Scientist: What is the target?

Colleague: It is WhiB, a transcriptional regulator from Actinomycetota, and the binder is a nanobody. All structures and outcomes here are computed, not measured, so the predicted effects on binding may be mistaken.

Scientist: These are the sequences, each numbered sequentially rather than by an antibody scheme.

Target: MIGAPVIDLTVTPWREAAACLDVIDEVSFFPDQEDLVGMARAKAVCATCPVAAECLTWAIDTNQAEGVWGGHTPKERRAIRRRWLEEIEQAS

Starting nanobody: QVQLQESGGGLVQAGGSLRLSCAASGNVSSLLYMGWYRQAPGKEREFVAGIIVSYTFDADSVKGRFTISRDNAKNTVYLQMNSLKPEDTAVYYCAAYSYSDRRYYWGQGTQVTVSS

The two are predicted to dock like this:
């Protein structure tokens, strides 16, 4: 009954295909920063996710402050966003 | 508005290689994400590979065989496909996410056919 992803022109069409939805009650995607095991568990789920790239894109676009999105921690996403903003500034 | 144009598709024997290109034009200064997707007859569209800045993502089914890369100066993303299998036969679509438009854009697709 659960269908495969449908291509949707809206901003978050990937949400229905996200792997984290299958385990949201078992795995925290908002572990404490010192919870290295929790971070690793969340990243492992995202590593199997068919829409991890879209998830990360959304989290960077909206500047999410917390949680593991697309297999990336808040610190990692801040670094990616900083580099991206530098690239568009240099291209202008 | 962004336009995406795929090229490089065609017919190739199993074990062979192809390189797909996706050139972006229009308002391209704010493309955050570019990626490749594919759809085989009778199957649903699936993710193949994507790139955000310099960070790449690969579907498990193509890991070690396909490589995505980007040429920032040309606003072009490439998909190098090696060790092709008949199950890689599909229409390959390029997609891009524009931060400024807050939407995805899609190309028209290019056919890749892998014969055994």

Where is the site?

Colleague: It is mostly helical, covering the target's A52 to T62 and I80 to A91, plus loop residues such as H72. Nonpolar side chains like L56, I60 and W84 lie among charged ones like E54, D61 and R83. All three nanobody CDRs reach it, as do framework residues Y37 and F47.

Scientist: What happens with L32I/Y33F/Y97K/Y104W?

Colleague: Predicted affinity is much lower than at the start. Originally, CDR1's L32 packs against target T57, I60, D61 and W84, and its neighbor Y33 against A53 and T57. In CDR3, Y97 hydrogen-bonds to target D61, while Y104 grazes E54 and T57. The variant has no reliable pose, and no single mutation can be blamed.

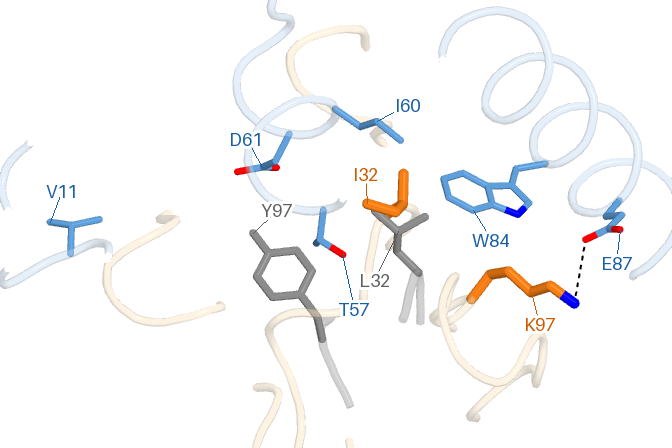
L32I and Y97K near target T57, I60, D61 and W84, with old side chains gray, new ones orange and target residues blue. These views use one predicted model apiece and draw its polar contacts as dashes; the description keeps to bonds found in a majority of the models.

Scientist: And Y33W alone?

Colleague: It scores below the starting design. The tyrosine rests on target A53 and T57, but with tryptophan the model cannot place the binder confidently. The larger ring may fit poorly so close to the helix.

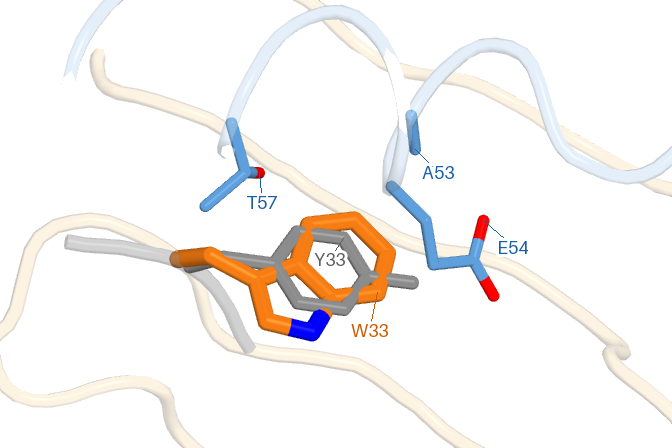
Y33W beside target A53, E54 and T57.

Scientist: What about L32Y?

Colleague: Predicted affinity is far lower. Leucine bridges the two helical stretches, touching both I60 and W84 on the target. Tyrosine gives no dependable pose, perhaps because a long, rigid ring does not fit between them.

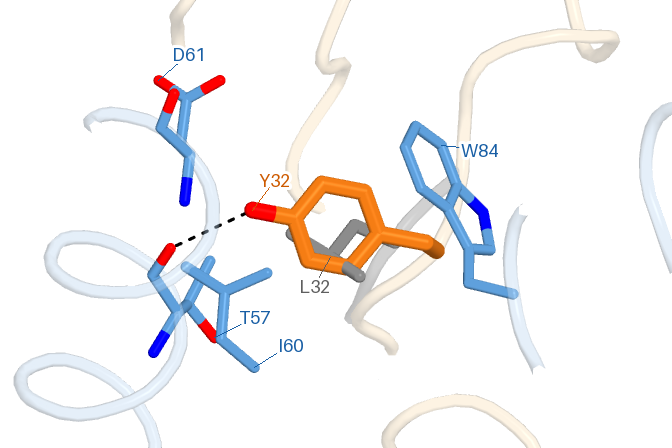
L32Y among target T57, I60, D61 and W84.

Scientist: How does F57Y do, in CDR2?

Colleague: It scores about level with the start and is not kept. The ring still packs against target A52, A53, L56 and H72, and the new hydroxyl adds hydrogen bonds to H72 and the G70 backbone. These may only repay the cost of taking polar groups out of water.

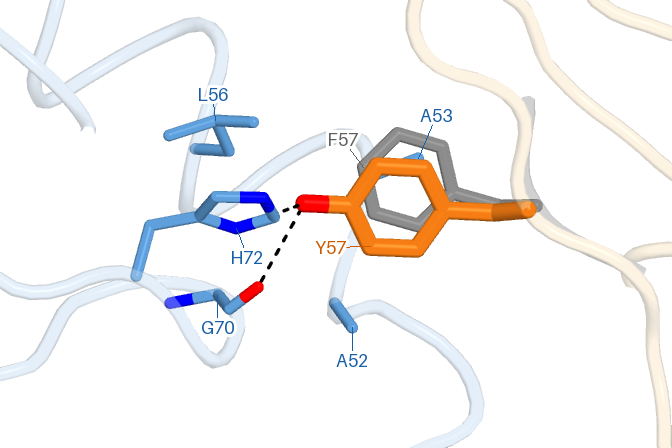
F57Y with target A52, A53, L56, G70 and H72.

Scientist: What does Y33N/S54N/Y55T/F57I do?

Colleague: This step scores far below the start. It removes three binder rings, including CDR2's Y55, which lies against target I80, and alters S54, which just brushes R83. No clear pose emerges. Losing so much packing at once is a plausible cause.

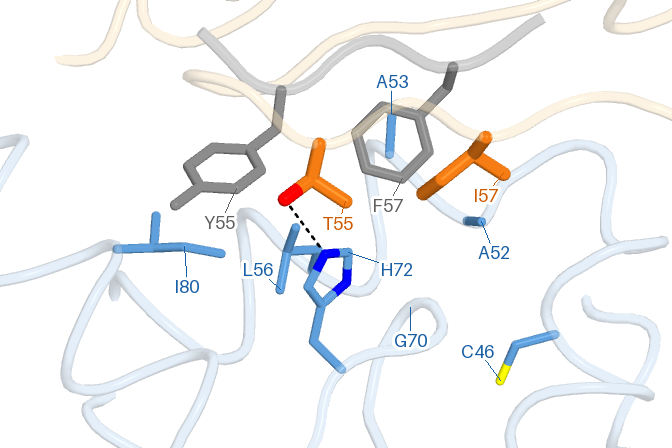
F57I and Y55T near target A52, A53, L56, H72 and I80.

Scientist: And L32W?

Colleague: Again, predicted affinity is much lower. Leucine's fit against target T57, I60, D61 and W84 gives way to an uncertain pose. Together with L32Y, this suggests there is too little room for an aromatic side chain.

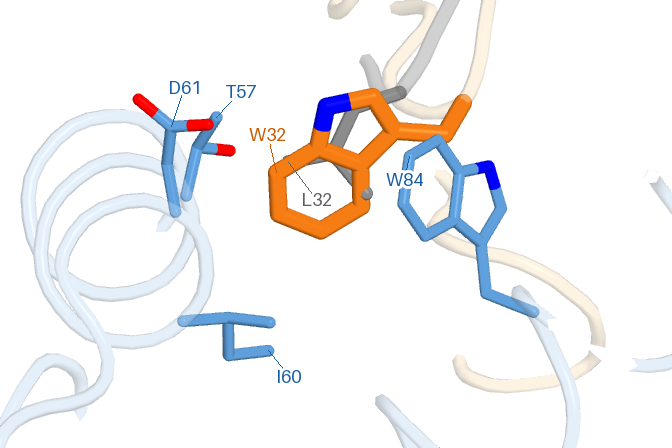
L32W among target T57, I60, D61 and W84.

Scientist: What comes of F57Y/Y97L/R102N/Y104D?

Colleague: It scores well below the start, by a large margin. There is no trustworthy pose. F57Y is neutral alone, so suspicion falls on the CDR3 mutations. Leucine cannot make Y97's hydrogen bond to target D61, asparagine cannot make R102's salt bridge to it, and the new aspartate could repel target E54.

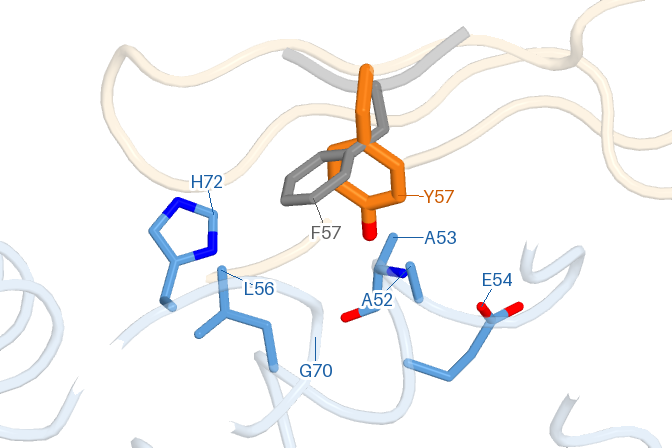
F57Y laid onto the earlier design's pose, near target A52, A53, L56 and H72.

Scientist: Then Y104R by itself?

Colleague: Predicted affinity is far lower. The tyrosine only skims target E54 and T57, yet replacing it leaves the binder's placement unresolved. The contacts do not explain this, especially since arginine might be expected to suit a nearby glutamate.

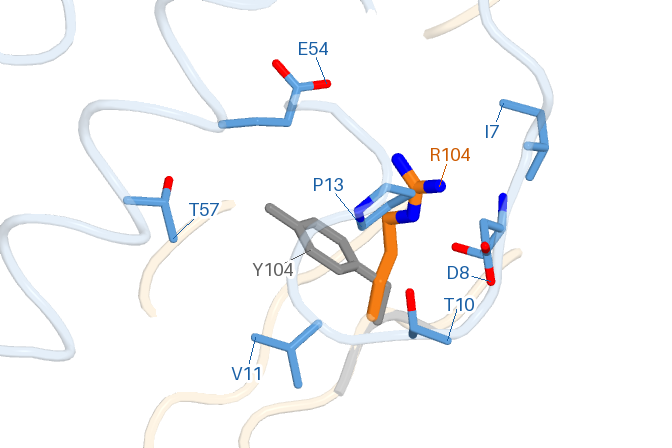
Y104R laid onto the earlier design's pose, near target E54 and T57.

Scientist: What about F57M?

Colleague: Predicted affinity is much higher, making this the best design so far. Of the phenylalanine's partners, methionine keeps only target A53, and the pose shifts. Binder Y55 now packs against and hydrogen-bonds to target H72, binder I52 trades T57 for I80, and binder Y99 loses D61. A slimmer, flexible side chain may let the whole nanobody settle better, even though it touches less itself.

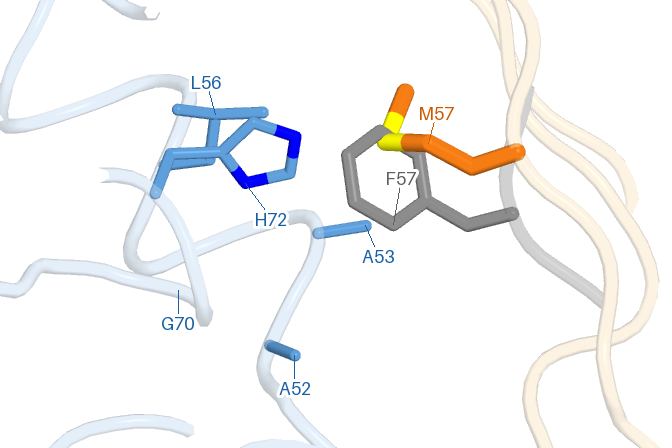
F57M with target A52, A53, L56, G70 and H72.

Scientist: With that carried forward, how does R102P/R103S fare?

Colleague: It scores far below the F57M design. In that design, CDR3's R102 only grazes target D61 and R103 has no lasting contact. Neither replacement holds a contact, so the direct loss is small. Proline may distort the loop, or losing two positive charges may matter near an acidic patch.

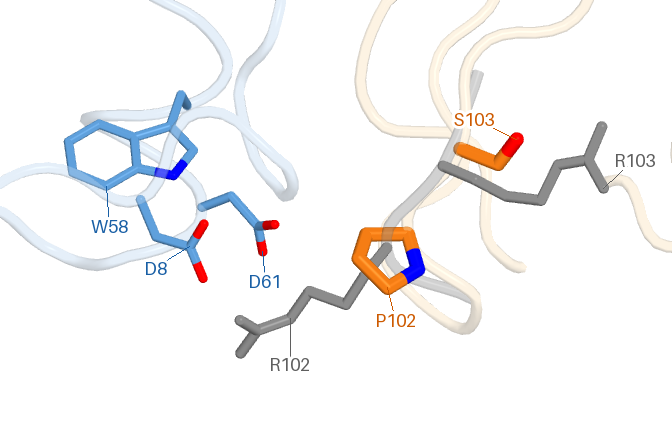
R102P and R103S near target D8, W58 and D61.

Scientist: And S54D/M57L?

Colleague: Predicted affinity is higher, so this becomes the best design so far. In CDR2, the serine that brushed target R83 becomes an aspartate forming a salt bridge with it. Leucine retains target A53 and adds L56. In the framework, K74 gains a salt bridge to target E87, while N72 loses its hydrogen bond there. Both the charge pairing and the nonpolar packing could help, but they are not tested separately.

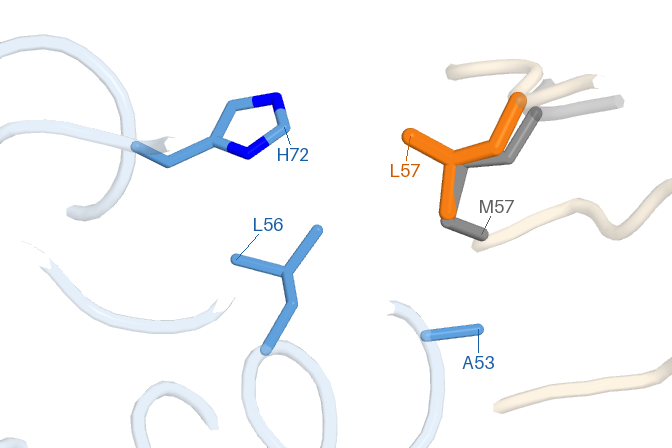
M57L with target A53, L56 and H72.

Scientist: What follows from S29L/Y55V/Y99T/D101E?

Colleague: It scores above the S54D/M57L design and takes over as the best design so far. CDR1's L29 lightly touches target W84, I88 and A91, where serine had no stable contact. Binder V55 keeps target I80 but gives up H72. In CDR3, T99 keeps W84 and swaps I88 for D61, while position 101 still has no steady partner.

Elsewhere, binder V53 takes up target I80 as I52 leaves it, binder L57 moves from A53 and L56 to A52, and N72 regains its bond to E87. Smaller side chains may allow a closer fit, though no one mutation can take the credit.

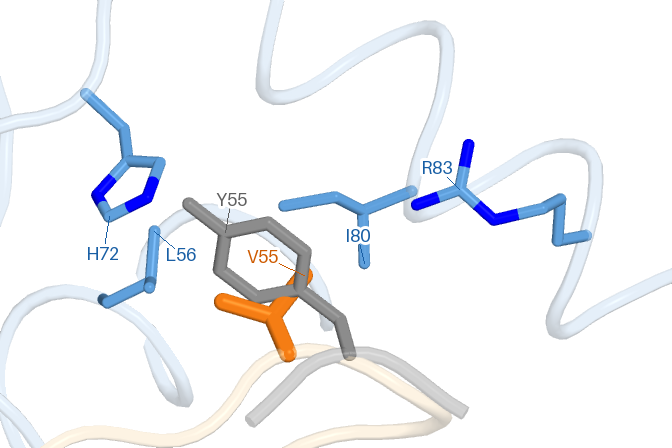
Y55V near target L56, H72, I80 and R83.

Scientist: On that design, what does Y33L/Y104R do?

Colleague: Predicted affinity is lower. Leucine keeps target T57 but loses the tyrosine's contact with A53. Arginine turns packing on target E54 into a salt bridge, while binder I52 gains T57 and binder L57 loses A52. Either mutation could be responsible, and the new charge pair does not bring a net gain.

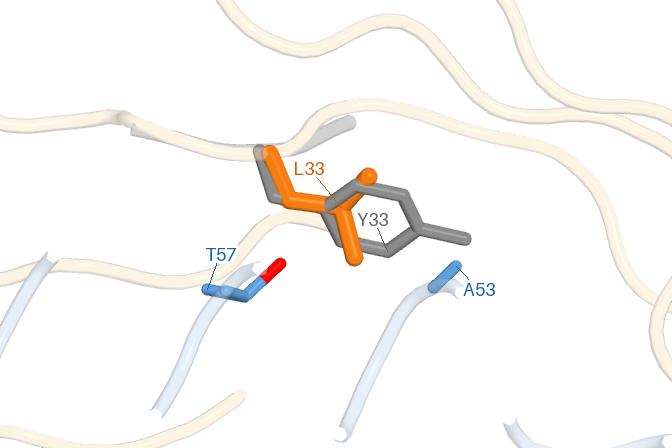
Y33L beside target A53 and T57.

Scientist: How about L32V/Y97F/T99L/R102K?

Colleague: That scores far below the best design so far. Valine reaches only target W84, losing T57, I60 and D61. Phenylalanine preserves Y97's packing but lacks the hydroxyl that bonds to D61. Binder L99 keeps the threonine's partners, and K102 keeps the salt bridge. Lost packing at 32 and the missing hydrogen bond are likely causes, although binder N72 and Y104 also lose contacts.

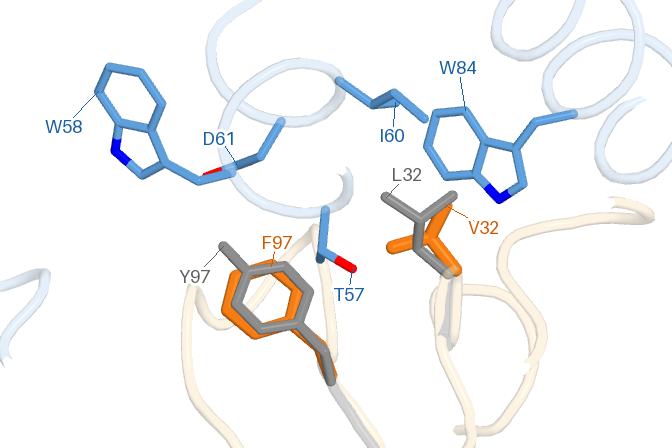
L32V and Y97F near target T57, I60, D61 and W84.

Scientist: What happens with L32Y/D54F/Y97R/Y104R?

Colleague: Predicted affinity is much lower. The model finds no convincing pose. L32Y and Y104R are each unfavorable alone in the starting design. This step also removes the charge that pairs binder D54 with target R83 and replaces the tyrosine bonded to D61.

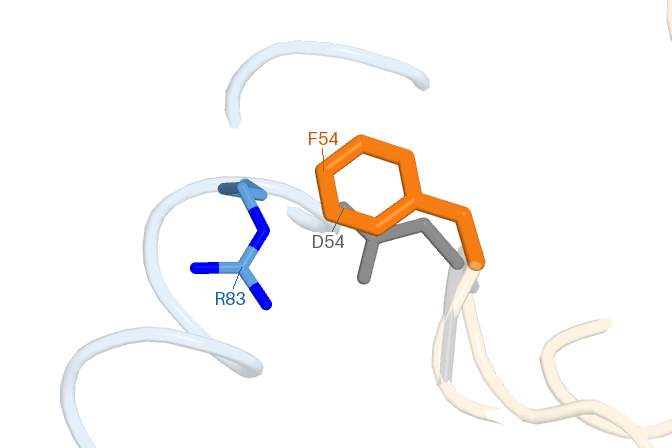
D54F laid onto the earlier design's pose, beside target R83.

Scientist: And L32Y/Y33W/V55S/T99N?

Colleague: It too scores far below the best design so far. Its pose is uncertain. Both CDR1 mutations add bulk that is already disfavored in single tests. The more polar serine and asparagine may also pack less well against target I80 and W84, but their effect cannot be separated.

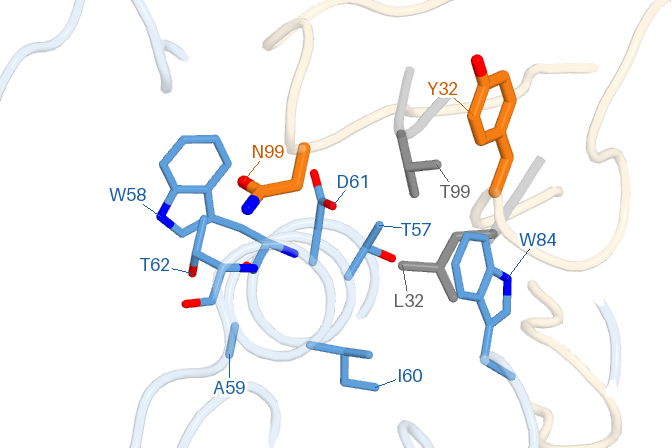
L32Y and T99N laid onto the earlier design's pose, near target T57, I60, D61 and W84.

Scientist: What about L31Y/I52T/D54E/Y97R?

Colleague: Predicted affinity is far lower. Beforehand, CDR1's L31 skims target W84, CDR2's I52 packs on L56, D54 pairs with R83 and Y97 bonds to D61. Afterward, no pose is reliable. Glutamate keeps the charge and arginine could pair with D61, so charge matching alone seems insufficient if shape and packing change.

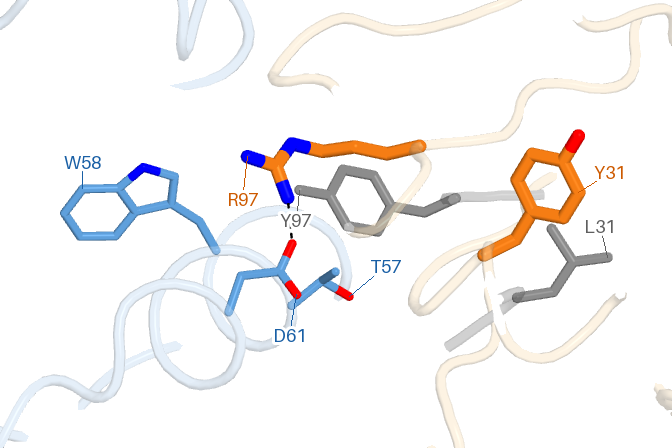
Y97R and L31Y near target T57, W58 and D61.

Scientist: And L29K/Y33R/V53L/T99I?

Colleague: This scores far below the best design so far. The binder cannot be placed with confidence. Charged side chains replace L29, near target W84 and I88, and Y33, on A53 and T57, which may suit those largely nonpolar contacts poorly. Enlarging binder V53 against I80, R83 and W84, or T99 against D61 and W84, could also cause crowding.

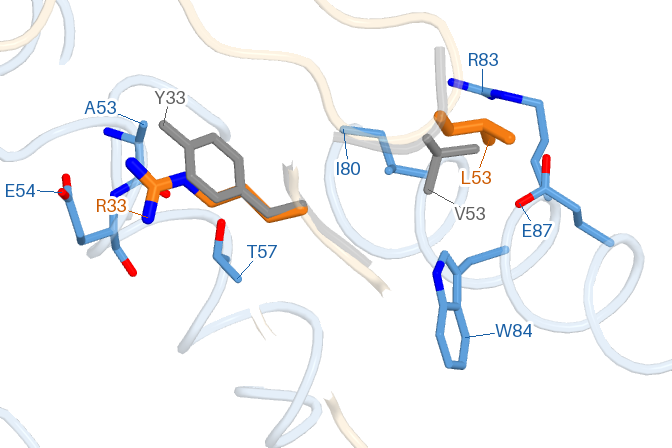
V53L and Y33R laid onto the earlier design's pose, near target A53, T57, I80, R83 and W84.

Scientist: Which design is best overall?

Colleague: The one carrying S29L/S54D/Y55V/F57L/Y99T/D101E relative to the start. Its predicted affinity is much higher than the starting design's, and its interface is modelled confidently.

Final nanobody: QVQLQESGGGLVQAGGSLRLSCAASGNVLSLLYMGWYRQAPGKEREFVAGIIVDVTLDADSVKGRFTISRDNAKNTVYLQMNSLKPEDTAVYYCAAYSTSERRYYWGQGTQVTVSS

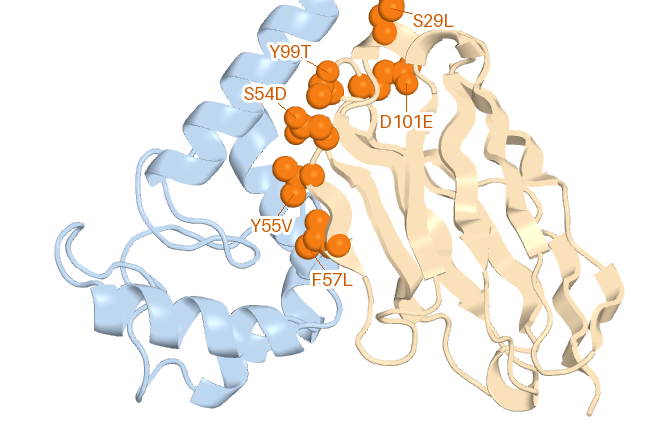
The final complex, with the target pale blue, the binder pale orange and side chains that differ from the start as orange spheres.

Scientist: So what does this target want from a binder?

Colleague: The predictions favor leucine at binder position 32, spanning target T57, I60, D61 and W84, with Y33 lying on A53 and T57. Around target D61, they favor Y97's ring and hydroxyl and R102's positive charge. In CDR2, the best design uses aliphatic side chains at 52, 53, 55 and 57 against target A52, L56, I80 and W84, with D54 opposite R83. Compact T99 and framework residues Y37, F47 and N72 complete the fit.

The clearest single gain is methionine in place of the ring at 57, and leucine serves there in the best design. The predictions argue against aromatics at 32, tryptophan at 33, arginine at 104, and losing R102 and R103 together. An added hydrogen bond or salt bridge does not by itself ensure higher predicted affinity.